Designing a minibinder against a bacterial FHA domain-containing protein

The starting design was a 67-residue minibinder with four helices. It had no well-defined position on its target, a bacterial FHA domain-containing protein, so none of its initial contacts could be trusted. All structures and binding outcomes here come from computed models of the pair, not from measurements.

Target sequence: MAARRGASDDFSSEDAAPASGKHLDPTRAGSVKFGLEEAEESGDHAFHEIVTDIFRIGRDPESNLVLKNDTKTSRRHASIKRQGIRYILQDEGSSNGTLVNGAKITGPVDLKIGDTVTIGSREFKFTRNS

Starting binder: PPFFFESAAFYAEHPSAYLRVLRQYLREGGDVAELREELDLYDRQYGPESEEEQRLFDELRARIDAQ

Here is the predicted structure of the unmutated complex.
Amino acid sequence: MAARRGASDDFSSEDAAPASGKHLDPTRAGSVKFGLEEAEESGDHAFHEIVTDIFRIGRDPESNLVLKNDTKTSRRHASIKRQGIRYILQDEGSSNGTLVNGAKITGPVDLKIGDTVTIGSREFKFTRNS
Amino acid sequence: PPFFFESAAFYAEHPSAYLRVLRQYLREGGDVAELREELDLYDRQYGPESEEEQRLFDELRARIDAQ
């Protein structure tokens, strides 16, 4: 069966139909940045952009996000792996565990915008900035 | 087929390319439930913000919903 029912409107470009509803640009300007936003008591926040395909978090100075002076954080505490558009959080065998939305994770977790991630005494929100 | 043949940085710059990967996967008889999950994730992470993205997103959503 030919799959051209109504899909092959070959002449509509002359009729510049108004785009009602959403006003969209033809292409997106700039790139989207994803990261861990730190929720601070002061009302300030920091944004730690995830820029590597494996983003390591811990007290180890070779981590991508180094949580200095946090005694509840293991040296190799957690990692975030980028796969396509997914951001996959995994606990790396930490002493105190890694929490997502208040629950200790037991395996890899696909992060969603707005998820809260707790590592040691620090609390982050997975978000986009742009 | 893996949804990450390009780097995450590439898809952050070119989100519509990810939609084209999903479209190809569907054309090859890919798992509809997996595609639905991927499209839901795309919507949450990027949301269609350009005419090209919106067109591809709507096309994919319609084809998946027709399953």
């Amino acid at each position: 069966m030919a799959a051209r029912r109504g899909a092959s409107d070959d002449f509509s470009s002359e009729d510049a139909a108004p785009a009602s509803g959403k006003h969209l640009d033809p292409t997106r300007a700039g790139s989207v940045k994803f990261g861990l936003e730190e929720a601070e008591e002061s009302g300030d926040h920091a944004f730690h952009e995830i820029v590597t395909d494996i983003f390591r978090i811990g007290r180890d100075p070779e981590s991508n996000l180094v949580l200095k002076n946090d005694t509840k954080t293991s040296r190799r505490h957690a990692s975030i792996k980028r796969q396509g558009i997914r951001y996959i959080l995994q606990d790396e065998g930490s002493s105190n565990g890694t929490l997502v939305n208040g629950a200790k994770i037991t395996g890899p977790v696909d992060l969603k915008i707005g998820d809260t991630v707790t590592i040691g005494s620090r609390e982050f929100k997975f978000t986009r900035n742009s | 087929p893996p949804f990450f043949f390009e780097s995450a940085a590439f898809y952050a710059e070119h989100p519509s390319a990810y939609l084209r990967v999903l479209r190809q996967y569907l054309r090859e008889g890919g798992d509809v439930a997996e595609l639905r999950e991927e499209l839901d994730l795309y919507d949450r992470q990027y949301g269609p913000e350009s005419e090209e993205e919106q067109r591809l997103f709507d096309e994919l959503r319609a084809r998946i919903d027709a399953q």

Round 1. The edit A8->D put a carboxylate in the binder's first helix, where the alanine had no reliable contacts. It was predicted to impair binding and was dropped. The binder remained poorly placed, so no interaction could be blamed.

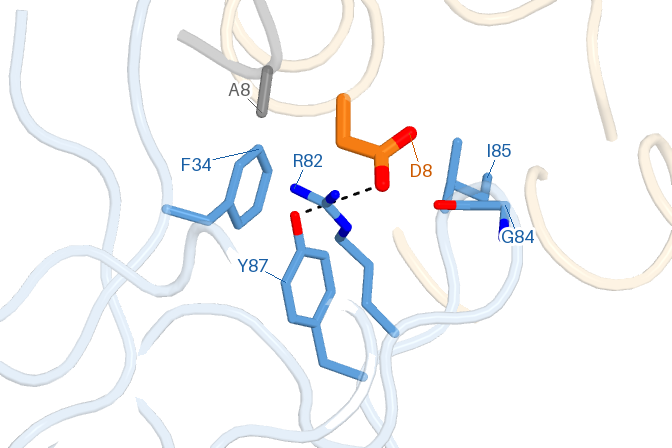
A8->D near target F34, R82, G84, I85 and Y87, with the old binder overlaid on the new pose, the old side chain gray, the new one orange and target residues blue. Each close-up shows one of several predicted models, with close polar atoms joined by dashes; the text counts only contacts that most of the models share.

Round 2. In the second helix, P15->W replaced a proline with no known partner by a bulky aromatic residue. The models predicted impaired binding, and the proline stayed. Again there was no dependable pose to explain the result.

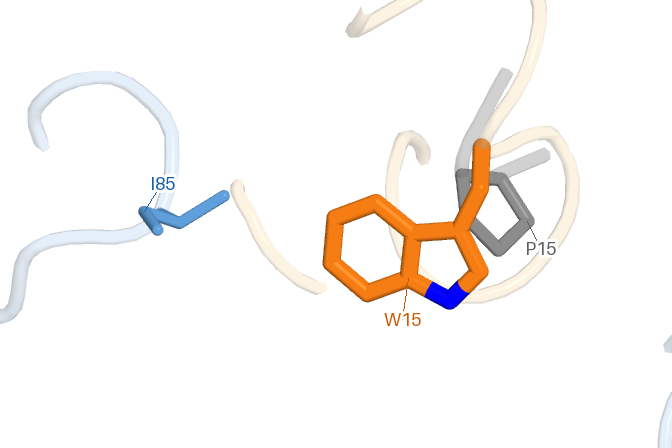
P15->W near target I85, with the old binder overlaid on the new pose.

Round 3. R44->D reversed the charge of a third-helix residue that had no assignable contacts. Predicted binding was essentially unchanged, and R44 was retained. With the binder still unsettled, this said little about the position's needs.

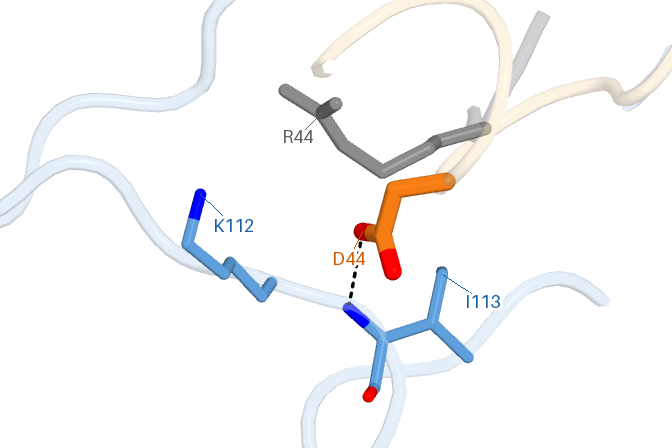
R44->D near target K112 and I113.

Round 4. E52->S removed a negative charge from the fourth helix, at another position without defined contacts. It made no appreciable difference to predicted binding, yielded no clear pose and was set aside.

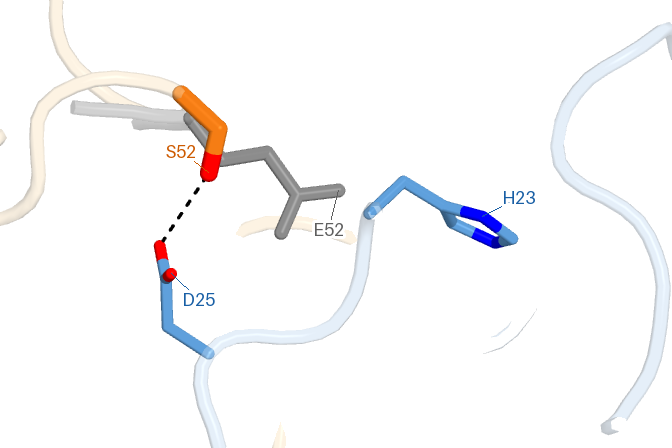
E52->S near target H23 and D25, with the old binder overlaid on the new pose.

Round 5. F4->Y added a hydroxyl in the N-terminal loop, while Q45->F put an aromatic ring in the third helix. Neither original residue had an established partner. Together they were predicted to impair binding, and both were discarded. The pose stayed uncertain, and their effects could not be separated.

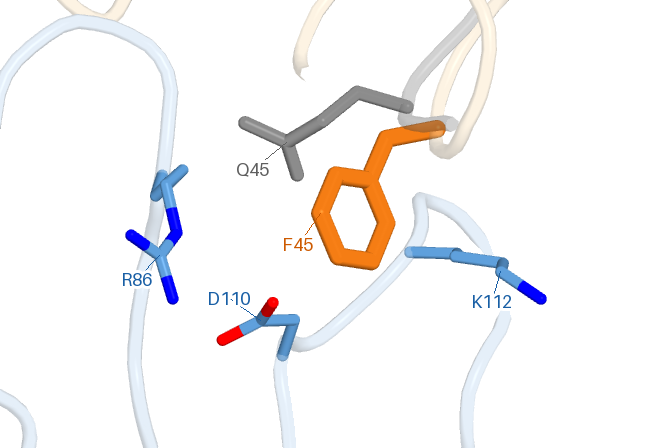
Q45->F near target R86, D110 and K112, with the old binder overlaid on the new pose.

Round 6. Q45->N shortened that same unplaced glutamine by one methylene while keeping its amide. This was predicted to improve binding and became the working design, now with a defined pose. N45 lay against target F34 and I113 and hydrogen-bonded to the backbone of L111 and I113, while its own backbone bonded to target R128. The shorter amide probably reached the target's main chain at a distance that let the helix settle.

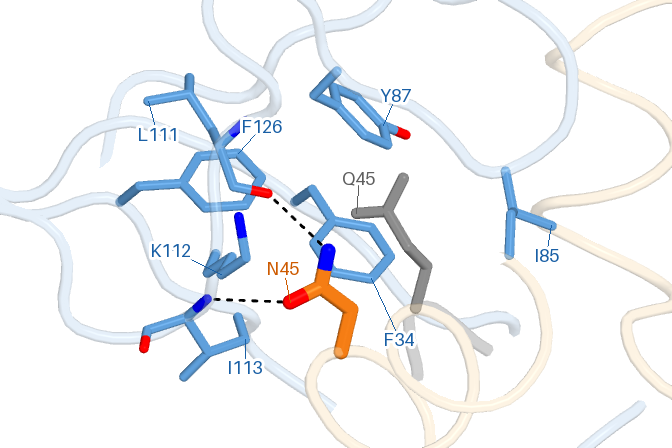
Q45->N among target F34, I85, Y87, L111, K112, I113 and F126.

Round 7. N45->I exchanged the amide bonded to target L111 and I113 for a branched hydrocarbon. Binding was predicted to be severely impaired, so N45 stayed. The defined pose vanished. Despite the hydrophobic neighbors, the site appeared to need hydrogen bonds that an isoleucine side chain cannot make.

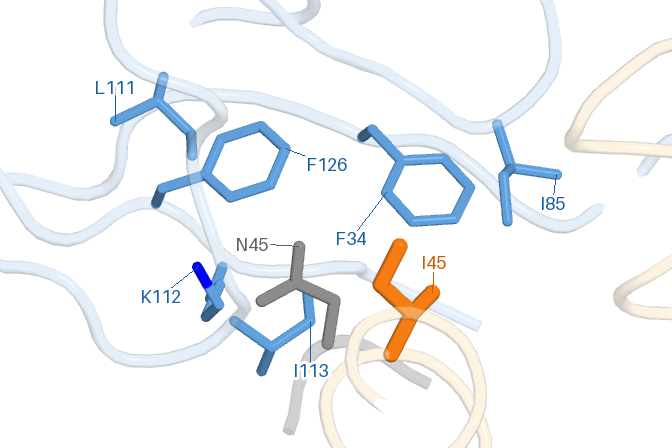
N45->I among target F34, I85, L111, K112, I113 and F126.

Round 8. E37->Y changed a third-helix glutamate that had no consistent contact with the target. The prediction was improved binding, and the edit joined the working design. Y37 rested against target R86 and D110 and hydrogen-bonded to D110. The pose shifted, bringing binder F4 onto target Q83 and binder Y11 onto I85. Tyrosine plausibly suited this charged pair by offering a flat surface to the arginine and a donor to the aspartate, which glutamate would tend to repel.

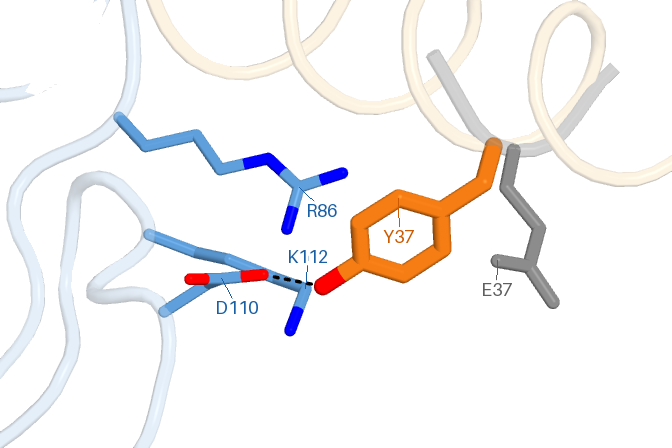
E37->Y beside target R86, D110 and K112.

Round 9. In the loop after the third helix, S50->T added a methyl group to a serine that hydrogen-bonded to target D25. The edit was predicted to improve binding and was kept. The binder moved, and T50 had no persistent target contact at this stage. The contacts did not explain the gain, though the branched side chain may have altered the loop's shape.

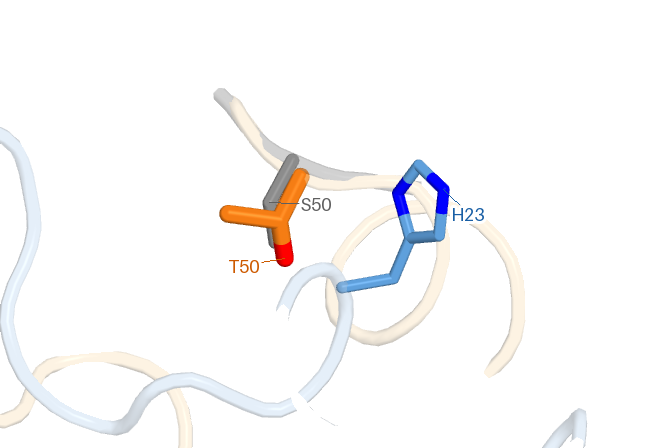
S50->T near target H23, with the old binder overlaid on the new pose.

Round 10. R23->P placed proline in the second helix, where the arginine formed a salt bridge with target D15. Predicted binding stayed about level, and the working design kept R23. The proline made no lasting contact, suggesting that the bridge had contributed little.

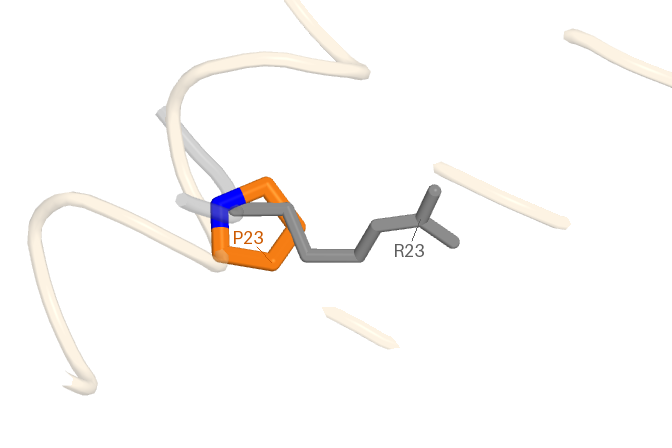
R23->P, with the old binder overlaid on the new pose and no target residue near enough to draw.

Round 11. L41->Q made a polar residue of the third-helix leucine lying against target I85 and R86. It was predicted to impair binding greatly and was rejected. Q41 still touched both residues and even added a hydrogen bond to the L111 backbone, but the pose shifted and binder R44 lost its bond to the I113 backbone. The new bond apparently could not repay that loss and the poorer hydrophobic fit.

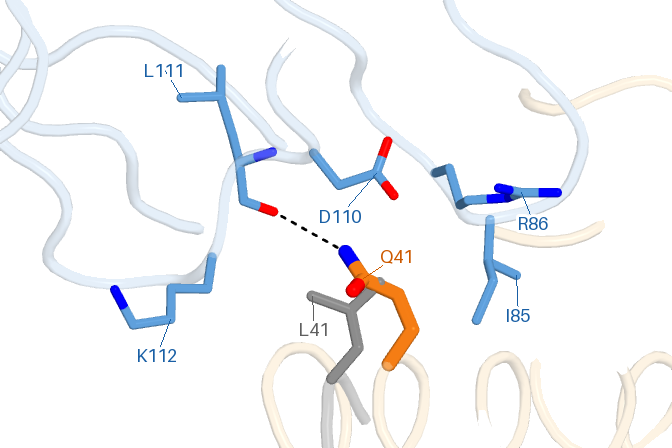
L41->Q beside target I85, R86, D110, L111 and K112.

Round 12. Y18->W enlarged a second-helix ring that contacted target I85. The models predicted much the same binding, so Y18 remained. Tryptophan reached G84 as well as I85, but either ring seemed to cover this spot adequately.

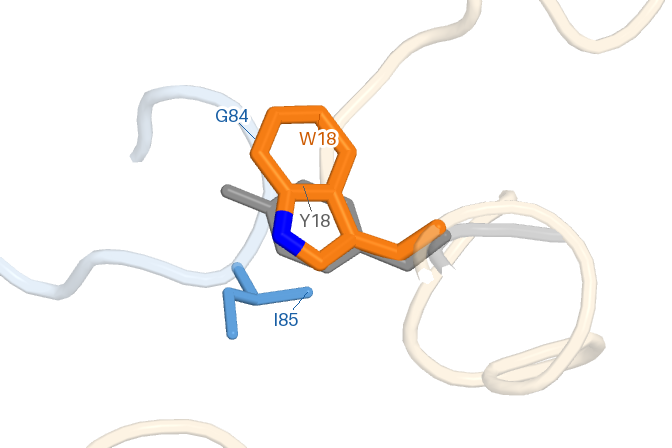
Y18->W beside target G84 and I85, with the old binder overlaid on the new pose.

Round 13. Also in the second helix, V21->H replaced a valine that had no regular target partner. Binding was predicted to improve, and H21 was carried forward. The histidine had no regular partner either. The pose changed, so the benefit may have been indirect, but the contacts offered no explanation.

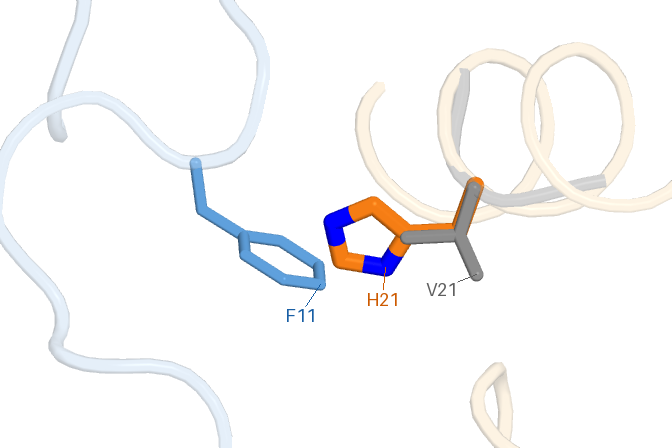
V21->H near target F11, with the old binder overlaid on the new pose.

Round 14. A12->Q in the first helix was paired with R55->L in the fourth. A12 shared a main-chain hydrogen bond with target V32, whereas R55 had no sustained target contact. The pair was predicted to improve binding, and both entered the working design. Q12 kept the main-chain bond and added side-chain bonds to the V32 backbone, R82 and Y87. L55 did not engage the target, and the shifted pose brought binder N45 against target K112. Glutamine's ability to both donate and accept hydrogen bonds offered a plausible reason, but neither edit was tested alone.

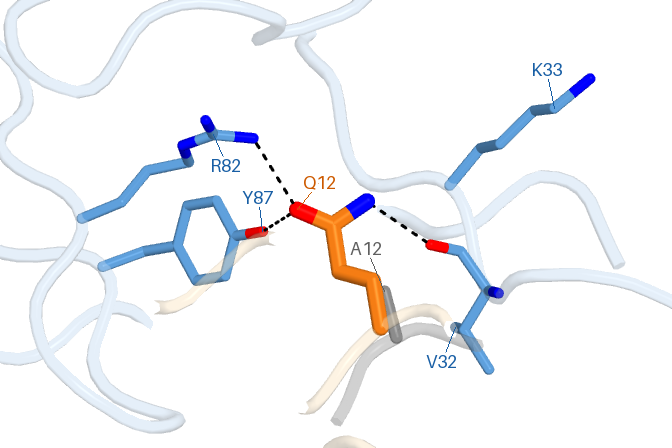
A12->Q among target V32, K33, R82 and Y87.

Round 15. E6->Q neutralized a residue in the N-terminal loop that only grazed target G84. Alongside it, R44->P replaced the third-helix arginine that lay against target K112 and bonded to the I113 backbone. A large impairment of binding was predicted, and neither edit was kept. Q6 still brushed G84, while P44 touched K112 but lacked the hydrogen bond. New contacts from binder L41 to target D110 and K112, and from the backbone of binder P48 to target K22, did not compensate. Proline may have distorted the helix next to N45, although the pairing left the cause unproven.

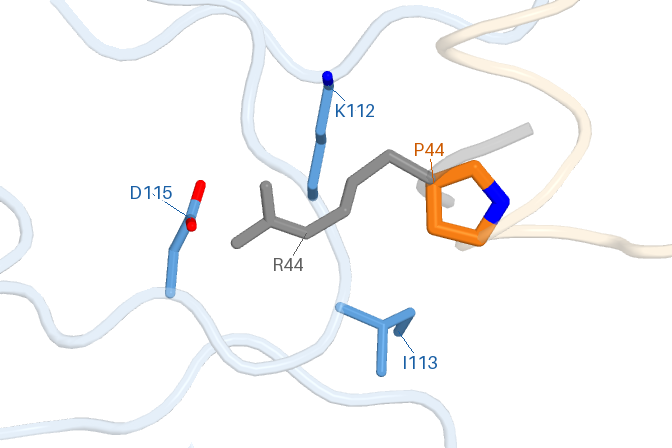
R44->P beside target K112, I113 and D115.

Round 16. N45->D swapped an amide for a carboxylate of nearly identical shape. The asparagine had touched target F34, K112 and I113 and bonded to the L111 and I113 backbone, with its own backbone bonded to R128. The edit was predicted to impair binding sharply and was abandoned. The binder again lost its defined pose, probably because aspartate cannot donate to backbone carbonyls and is costly to bury. Taken with glutamine, isoleucine and the paired phenylalanine edit, this suggested that both length and hydrogen-bond donation mattered here.

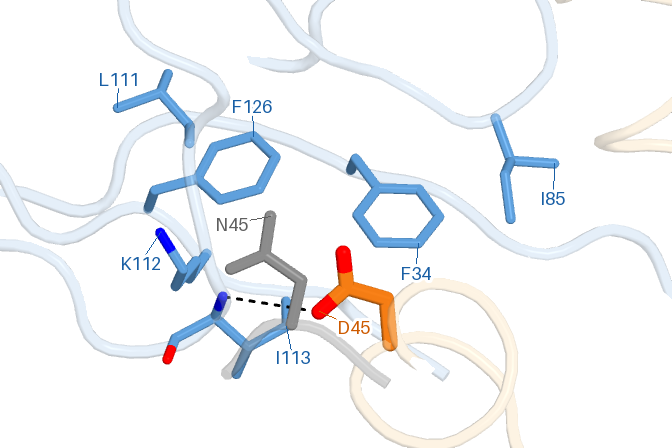
N45->D among target F34, I85, L111, K112, I113 and F126.

Round 17. Y46->R replaced the third-helix ring that nestled against target V32, F34 and I85 and whose backbone bonded to R128. Binding was predicted to be heavily impaired, and Y46 stayed. R46 kept the F34 contact and the backbone bond but lost V32 and I85. As the pose shifted, binder Y11 left I85 and binder Q12 lost both bonds to V32. Instead, Q12 bonded to the target's G84 backbone and touched Y87, and binder A8 met target Q83. A flexible, charged side chain was probably a poor filler for this hydrophobic patch.

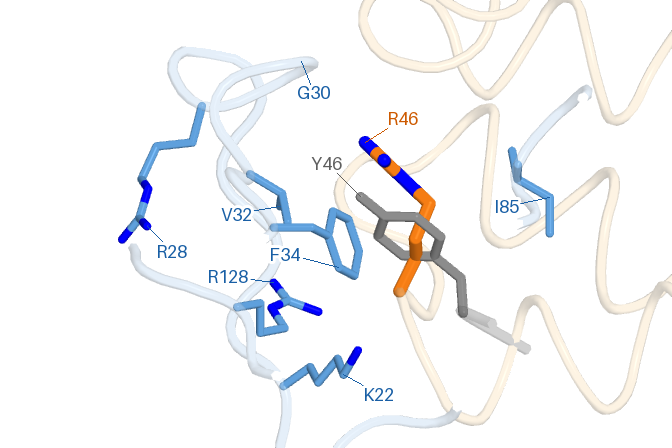
Y46->R among target K22, R28, G30, V32, F34, I85 and R128.

The best design overall was the one from round 14, carrying A12->Q, V21->H, E37->Y, Q45->N, S50->T and R55->L. It was predicted to bind far better than the start, with a well-defined interface.

Final binder: PPFFFESAAFYQEHPSAYLRHLRQYLREGGDVAELRYELDLYDRNYGPETEEEQLLFDELRARIDAQ

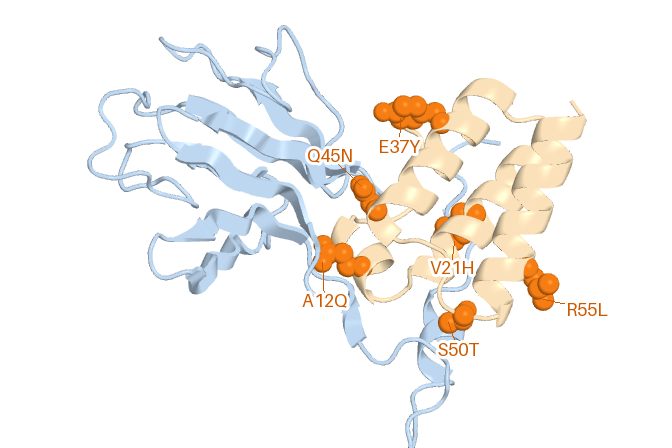
The final complex, with the target pale blue, the binder pale orange and side chains that differ from the start shown as orange spheres.

The predictions favored an interface centered on the binder's third helix, with hydrophobic contacts around precisely placed hydrogen bonds. Position 45 needed a short, neutral amide to meet the target backbone at L111 and I113. Beside it, the models preferred an aromatic residue at 46 over target V32, F34 and I85, a hydrophobic one at 41 against I85 and R86, and tyrosine at 37 for R86 and D110. Binder Y11, Y18 and Y42 also covered target I85, and position 18 tolerated tryptophan.

Around this core, the favored design bonded binder Q12 to target V32, R82 and Y87, and binder R44 to the I113 backbone, though neither contribution was isolated. Acidic binder residues met the target's arginines, with E38 at R86, E49 at R28 and R128, and E53 at R28, but these pairings went untested. Threonine at 50, which finally lay against target T27, and histidine at 21 were favored for unclear reasons. The predictions argued against a longer, hydrophobic or acidic side chain at 45, glutamine at 41, arginine at 46 and, less certainly, proline at 44.